Mutating a minibinder against a transaldolase-like protein

A phenylalanine stands on a helix of the target, a transaldolase-like protein from Amniota, at the head of a stripe of alanine, leucine and methionine side chains. Nearby lies a more polar region with serines, threonines and arginines. All structures and binding outcomes described here were computed by a predictive model, and none was measured in an experiment.

Target sequence: ACSCHFSLRPHEHLWQPVALGGHLAGHLACTHLPPPRRELEEQHGIHCNMTLLFSFAQAVACAEAGVTLISPFVGRILDWHVANTDKKSYEPLEDPGVKSVTKIYNYYKKFGYKTIVMGASFRNTGEIKALAGCDFLTISPKLLGELLKDNSKLAPVLSAKAAQASDLEKIHLDEKSFRWLHNEDQMAVEKLSDGIRKFAADAVKLERMLTEQMFNAENGK

Starting minibinder, 67 residues: MRTLRITINYGGEIILFEEEVDDNTESIEYLIRRAVYTTLFYRAMVGDDGEDDITVDITFEDDDDDD

Predicted starting complex, target first:
């Protein structure tokens, strides 16, 4: 369920708010995914961003695999907890998505993993501020606009120093323990399954739309 | 030999892909697939739940190197 077909190769301006649509397309177009049918990051210099990441088990597996970057989701985790538990409102530092990414960040920095942590899929600016200090954050244009109107001071919350002081213990996963830990996370199992299903359906729809338009273009319109 | 331009518009955001392609089906299918997956990845990353309308456009422009 990982998207290893392309990498977001950040230049100095990876997540510029106004240009995300146009600039993101330009960056993705400049990120060459040569047509190799088999891809190994270290062998071909191709960088992978692993998404649809909901569970800590997934994050540990990605770190041990040495992937370049992960994009753990924040707001979709919040959505599940709001929908499936009695608690309907969370302070930013108690937001389960924020706590999930904080744990992943601390784990990576404490144990020396080089994989980049990029928090993604935010529902509100509180989540974004609570993850200040993360390696990268993907912020929608709407939320970035809200942040631009926010005059409060923003201080780092995440740091490598704090991560190294955390009480996390290194976990050793094999296939059986990964499957067990991931399956114990009801939220992650449900959100991953739904995400894969929706992604597949949308991909088929978009491919068909583009194929139809391609016939028009080849017919000399 | 031609430039393939793919434009995907969702919710007013426009994603543009431009690449020179050979006129073989495999190259064109690859670029379509990459444009699709890149677009869906972007939507997921910004927290878009996929409820906005999507429109697409694909055109060819000859690769014109003025001599």
């Amino acid at each position: 369920a990982c998207s290893c077909h392309f990498s977001l190769r950040p230049h100095e301006h990876l997540w510029q708010p106004v240009a995300l649509g146009g600039h993101l397309a330009g960056h993705l177009a400049c990120t060459h995914l040569p047509p190799p049918r088999r891809e190994l990051e270290e062998q071909h210099g191709i960088h992978c961003n692993m998404t649809l990441l909901f569970s800590f088990a997934q994050a540990v597996a990605c770190a041990e695999a040495g992937v370049t970057l992960i994009s753990p989701f924040v707001g979709r985790i919040l959505d599940w907890h709001v929908a499936n538990t009695d608690k309907k409102s969370y302070e930013p530092l108690e937001d389960p998505g924020v706590k999930s990414v904080t744990k992943i960040y601390n784990y990576y920095k404490k144990f020396g993993y080089k994989t980049i942590v990029m928090g993604a899929s935010f529902r509100n600016t509180g989540e974004i501020k609570a993850l200040a200090g993360c390696d990268f954050l993907t912020i929608s244009p709407k939320l970035l606009g809200e942040l631009l109107k926010d005059n409060s001071k923003l201080a780092p919350v995440l740091s490598a120093k704090a991560a190294q002081a955390s009480d996390l213990e290194k976990i050793h996963l094999d296939e059986k323990s990964f499957r067990w830990l991931h399956n114990e996370d009801q939220m992650a199992v449900e959100k991953l399954s739904d995400g894969i299903r929706k992604f597949a359906a949308d991909a088929v729809k978009l491919e068909r739309m583009l194929t139809e338009q391609m016939f028009n273009a080849e017919n000399g319109k | 030999m031609r430039t393939l331009r793919i434009t995907i518009n969702y919710g007013g955001e426009i994603i543009l892909f431009e690449e020179e392609v050979d006129d073989n089906t495999e190259s064109i299918e690859y670029l379509i697939r990459r444009a699709v997956y890149t677009t869906l990845f972007y939507r997921a990353m910004v927290g878009d739940d996929g409820e906005d309308d999507i429109t697409v456009d694909i055109t060819f422009e000859d690769d014109d190197d003025d001599d």

In the starting model, the binder's helix lay against the target helix bearing Phe199, Leu206 and Leu210. The binder's next loop met target Arg76 and Arg123, and its third strand ran toward target Met214. Each trial was compared with the best design so far, called the template.

The first trial put valine in place of Ile8 and isoleucine in place of Glu19, and the modelled interaction got weaker. Ile8, on the binder's first strand, had grazed target Leu210, whereas valine made no lasting contact. Position 19, on the second strand, made none in either form. The binder shifted and its Ile6 also left Leu210, but neither mutation could be blamed alone.

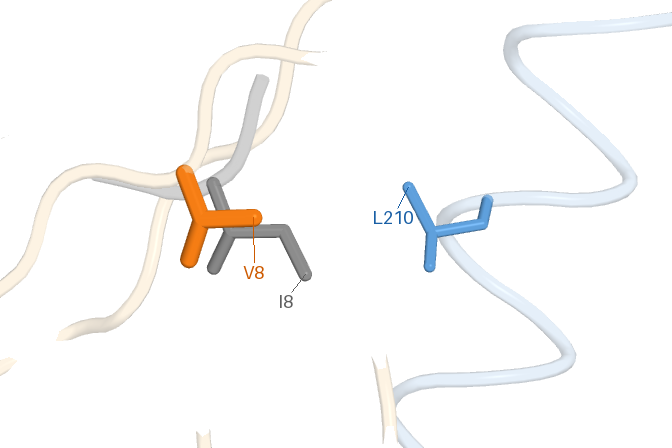
Valine in place of binder Ile8 near target Leu210, with the old side chain gray, the new one orange and the target blue. Throughout, dashed lines are the polar contacts of just the one model drawn; some don't hold up in repeat predictions, and the text doesn't count them.

Valine in place of Ile15, with alanine in place of Ile32, was expected to reduce affinity greatly. Binder position 15, on the second strand, had no stable contact before or after. Position 32, on the helix, still met target Leu210 as alanine, but the binder moved and its Ile6 lost that leucine. The small methyl group probably filled this hydrophobic junction poorly, though it was not tested alone.

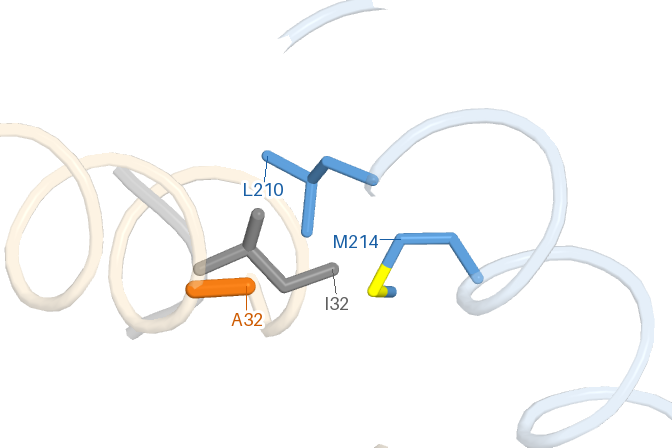
Alanine in place of binder Ile32 beside target Leu210 and Met214, with the old binder laid onto the new pose.

Next came valine in place of Glu13 and glutamate in place of Thr38, which strengthened the modelled interaction. Glu13, on the binder's second strand, had brushed target Pro141, and Thr38, on its helix, had brushed target Phe6. The binder settled differently, but neither new residue held a contact, so the contacts did not explain the gain. Both mutations entered the template.

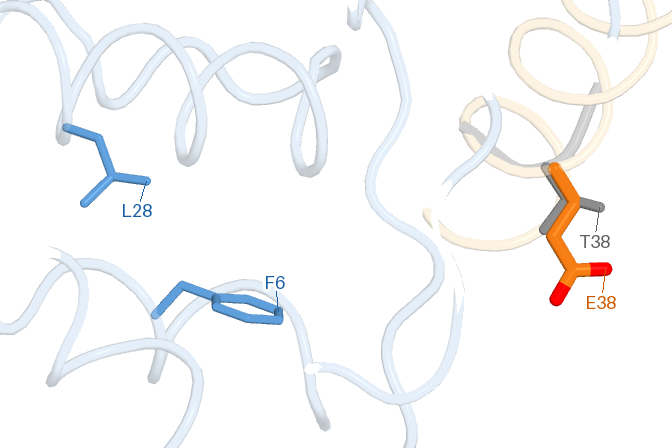
Glutamate in place of binder Thr38, with target Phe6 and Leu28.

With asparagine in place of Leu40, predicted affinity fell sharply. From the binder's helix, leucine had rested against target Phe199, Asp202, Ala203 and Leu206. Asparagine lost Ala203 and Leu206, and the binder shifted. The two side chains are similar in size, which suggested that a polar amide was a poor match for this largely nonpolar patch.

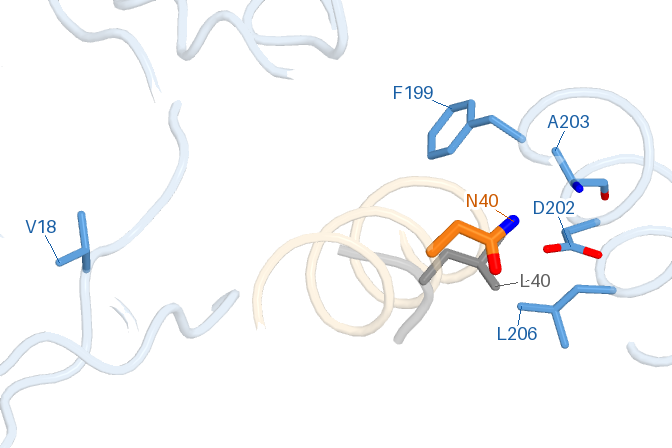
Asparagine in place of binder Leu40 among target Phe199, Asp202, Ala203 and Leu206.

Tryptophan in place of Ile8 and phenylalanine in place of Tyr30 made the modelled interaction much weaker. The bulky indole gave up the light touch on target Leu210, while position 30, on the binder's helix, held no contact with either ring. Such small contact changes hardly accounted for the loss. Tryptophan may have disturbed the binder's own packing.

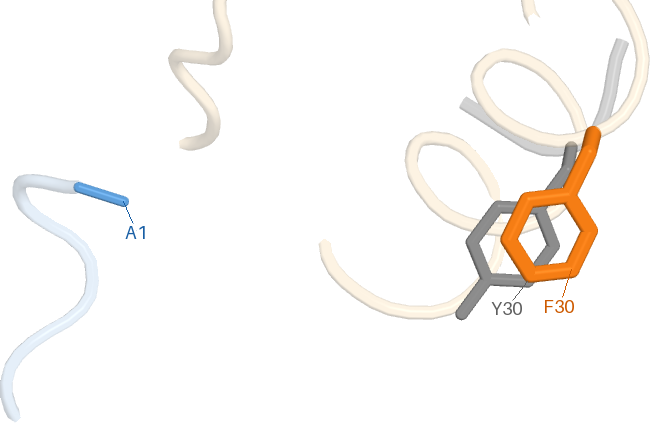
Phenylalanine in place of binder Tyr30, with target Ala1.

Asparagine in place of Asp48 left predicted affinity about the same, and the template was kept. This binder loop residue hydrogen-bonded to target Arg76 through its backbone in both forms, which probably explained why its charge was dispensable.

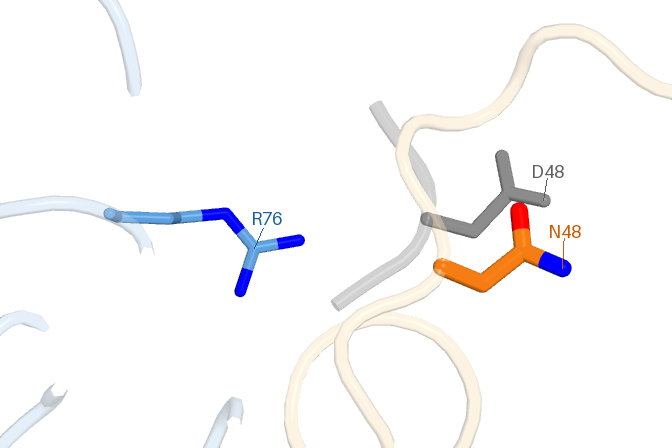
Asparagine in place of binder Asp48 beside target Arg76.

A trial combining arginine in place of Tyr30 with glutamate in place of Leu40 weakened the modelled interaction. Binder position 30 again made no stable contact. Glu40 lost target Leu206 and brought a negative charge close to target Asp202. Although not isolated here, it fitted the inference that position 40 needed a nonpolar side chain.

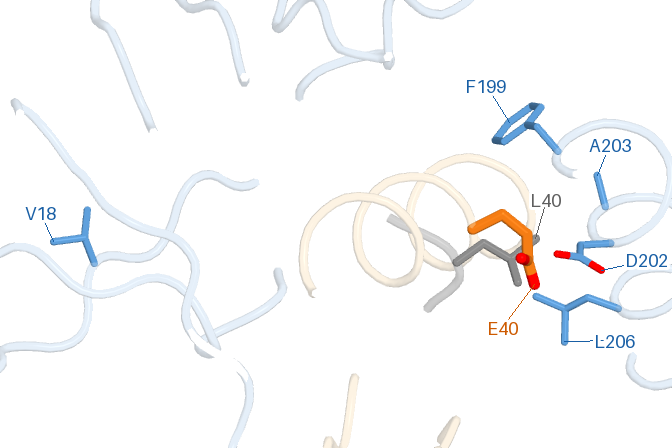
Glutamate in place of binder Leu40 among target Phe199, Asp202, Ala203 and Leu206.

Tyrosine in place of Ile28 and methionine in place of Arg43, both on the binder's helix, made little difference to expected affinity and were not retained. Tyrosine kept target Met214 and also reached Glu218. Methionine only grazed target Arg76 and Asp202, giving up arginine's salt bridge to Asp202 but also its closeness to the like-charged target Lys198. Gains and losses may have cancelled.

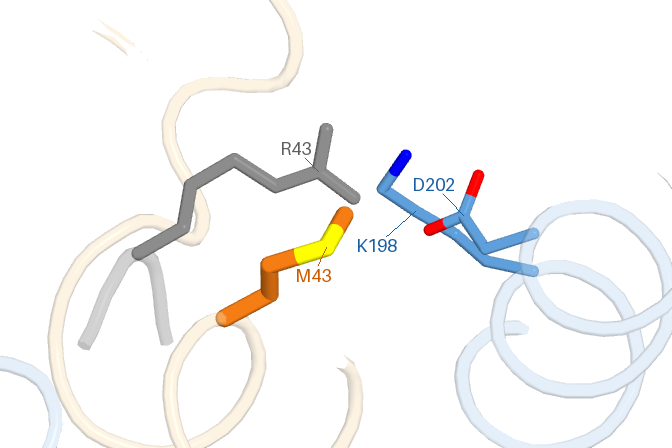
Methionine in place of binder Arg43 near target Lys198 and Asp202.

Alanine in place of Gly47 produced a far weaker modelled interaction. The glycine, in the loop just past the binder's helix, had made a backbone hydrogen bond to target Arg123. That bond vanished, along with the bond from binder Asp48 to target Arg76 and the salt bridge from binder Asp49 to Arg123. Glycine allows backbone angles that alanine disfavors, so one added methyl group probably reshaped the loop.

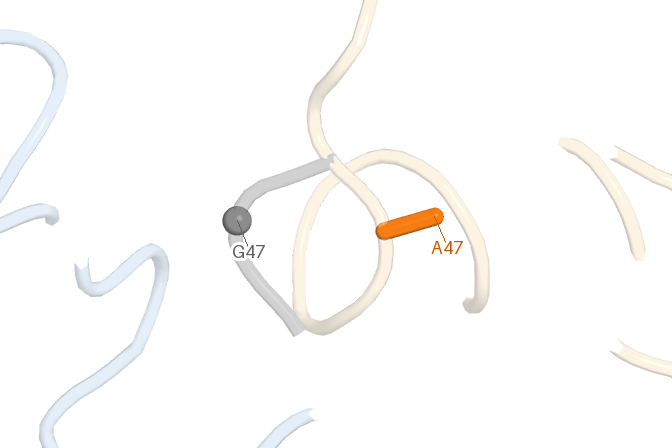
Alanine in place of binder Gly47, with the old binder laid onto the new pose.

Phenylalanine in place of Met45 was expected to reduce affinity. Near the end of the binder's helix, methionine had nestled against target Ser71, Ala120 and Thr138, with a backbone bond to Ser121. The ring kept all of these and added target Thr51 and Phe73, but the binder shifted. Despite touching more, a rigid ring apparently fitted less well than a flexible chain.

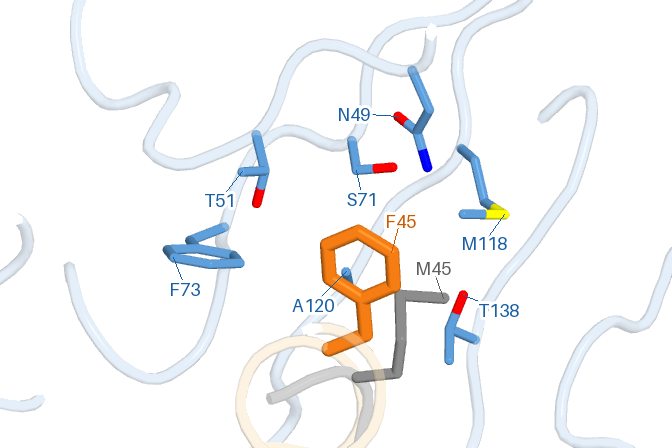
Phenylalanine in place of binder Met45 among target Thr51, Ser71, Phe73, Ala120 and Thr138.

Leucine in place of Phe60 was expected to enhance affinity, and it joined the template. On the binder's third strand, leucine kept target Met214 and released Glu218. Elsewhere, binder Arg33 gained packing against target Glu207, and binder Gly50 formed a backbone hydrogen bond to target Lys198. The smaller hydrophobic side chain may have let the wider interface sit more comfortably.

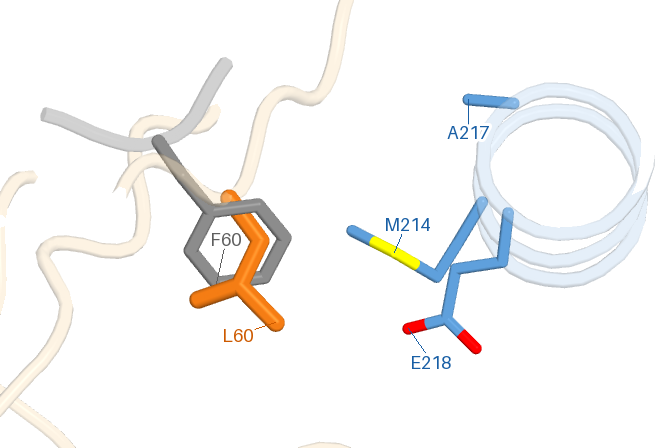
Leucine in place of binder Phe60 near target Met214, Ala217 and Glu218.

With serine in place of Gly50 and valine in place of Ile58, the modelled interaction became weaker. Serine lost the binder loop's bond to target Lys198. On the third strand, valine still lay against target Leu210, Gln213 and Met214 but lost a backbone bond to Gln213. Either loss could have contributed.

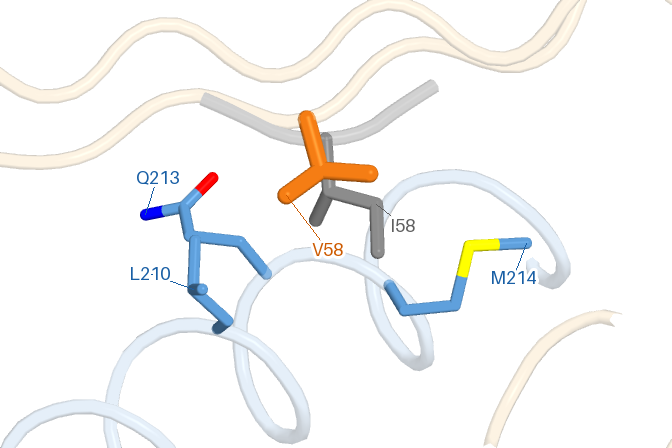
Valine in place of binder Ile58 against target Leu210, Gln213 and Met214.

Phenylalanine in place of Glu38, paired with serine in place of Gly50, lowered predicted affinity. The ring reached target Phe6, and binder Ile14 formed backbone bonds with target Cys2 and Cys4. However, the binder again lost the bonds from position 50 to target Lys198, from Asp48 to target Arg76 and from Arg43 to target Asp202. These repeated losses cast suspicion on the shared serine without isolating it.

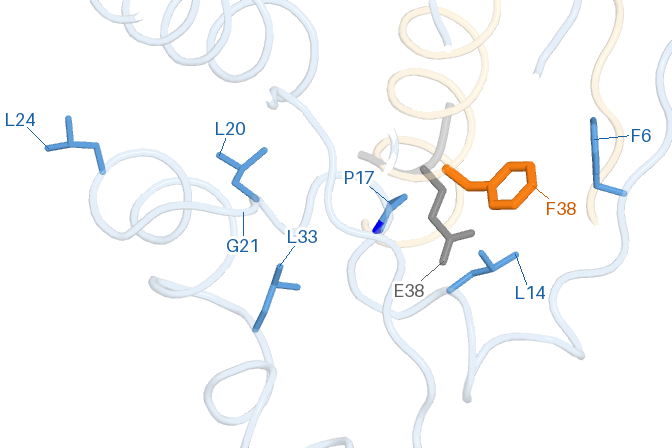
Phenylalanine in place of binder Glu38, with target Phe6, Leu20 and Leu24 among its surroundings.

Glutamate in place of Met45 left the modelled interaction essentially as strong, so methionine stayed. Glutamate preserved the contact with target Ala120 and the backbone bond to Ser121, and it hydrogen-bonded to target Asn49 and Ser71. This partly polar pocket seemed to accept a slender, flexible side chain, with hydrogen bonds making up for lost packing.

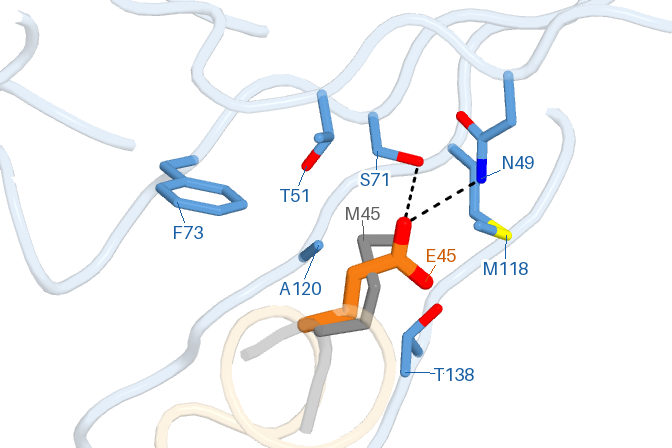
Glutamate in place of binder Met45 among target Asn49, Ser71, Ala120 and Thr138.

Glutamate in place of Ile14 brought no clear change in predicted affinity and was not carried forward. Isoleucine, on the binder's second strand, had held no contact. Glutamate paired its backbone with target Cys2 and Cys4 and hydrogen-bonded to Ser3. The cost of ordering the target's chain end may have offset these bonds.

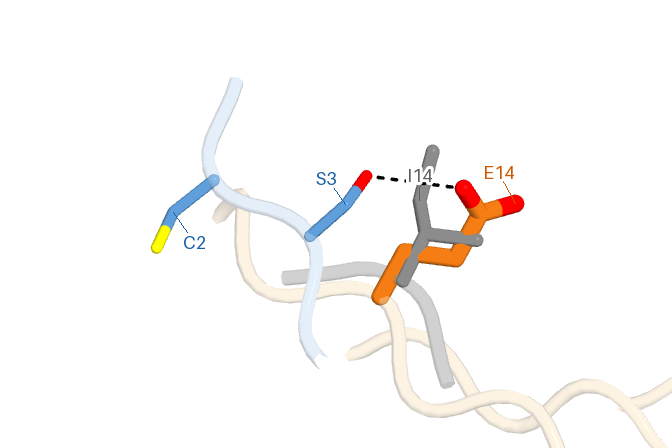
Glutamate in place of binder Ile14 beside target Cys2 and Ser3.

Tyrosine in place of Phe17, together with proline in place of Glu38, weakened the modelled interaction. Neither binder position, on the second strand and helix respectively, had a lasting contact before or after. The binder shifted, parting its Ile6 from target Leu210 and its Gly50 from target Lys198. Proline may have distorted the helix, though its effect was not separated from tyrosine's.

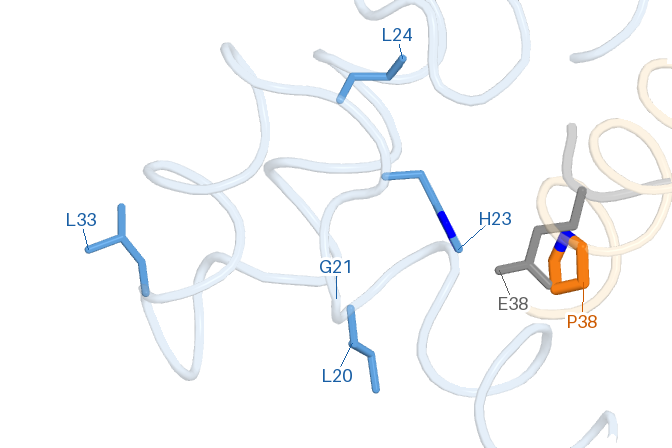
Proline in place of binder Glu38, with target Leu20, His23, Leu24 and Leu33.

Isoleucine in place of Tyr42 reduced expected affinity. This residue of the binder's helix exchanged a light touch on target Pro141 for packing against Trp15. As the binder moved, its Gly50, Ile54 and Ile58 lost target Lys198, Leu206 and Leu210, respectively. The new contact apparently did not repay those losses.

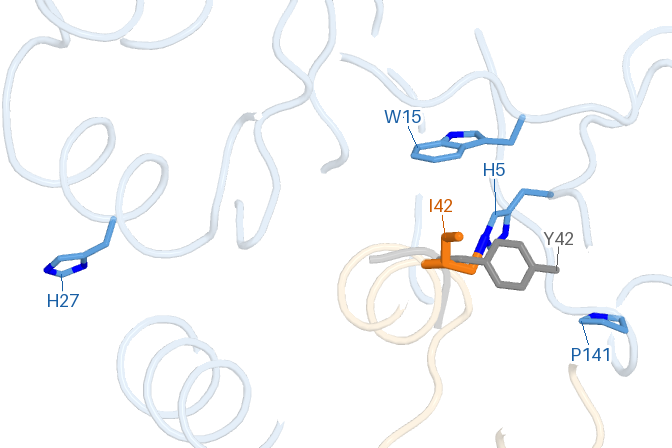
Isoleucine in place of binder Tyr42, with target His5, Trp15, His27 and Pro141.

The best design overall carried valine in place of Glu13, glutamate in place of Thr38 and leucine in place of Phe60. It was predicted to bind more strongly than the starting design, and its interface was modelled with confidence.

Final sequence: MRTLRITINYGGVIILFEEEVDDNTESIEYLIRRAVYETLFYRAMVGDDGEDDITVDITLEDDDDDD

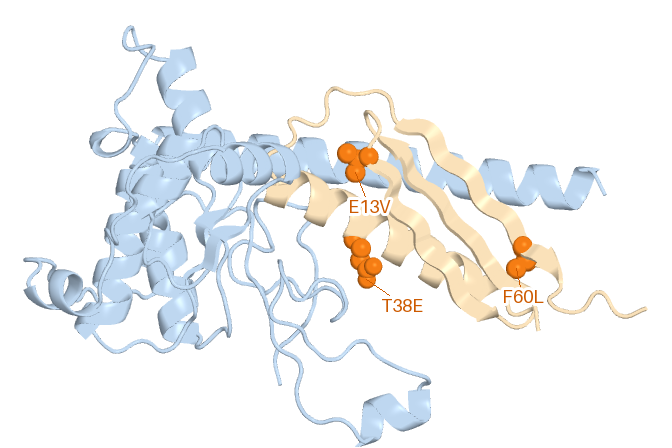
The final complex, with the target pale blue, the binder pale orange and side chains that differ from the start as orange spheres.

The predictions favored a binder that covered the target helix from Phe199 to Met214 with hydrophobic side chains. These came from Ile32, Val36, Tyr37 and Leu40 on the binder's helix, and from Ile6, Ile54, Val56, Ile58 and Leu60 on its strands, with leucine preferred to phenylalanine at 60. Binder position 45 suited a flexible chain, either methionine or glutamate. In the loop, glycine at 47, and probably at 50, supported backbone bonds to target Arg123 and Lys198, while position 48 accepted aspartate or asparagine. Val13 and Glu38 were favored as a pair, for reasons the contacts left open.

The predictions disfavored a polar residue at binder position 40, alanine at 47, phenylalanine at 45 and isoleucine at 42. Paired mutations also cautioned, less conclusively, against shrinking Ile32, replacing Ile8 or putting proline in the helix. Extra contacts with the target's amino-terminal region brought no predicted gain.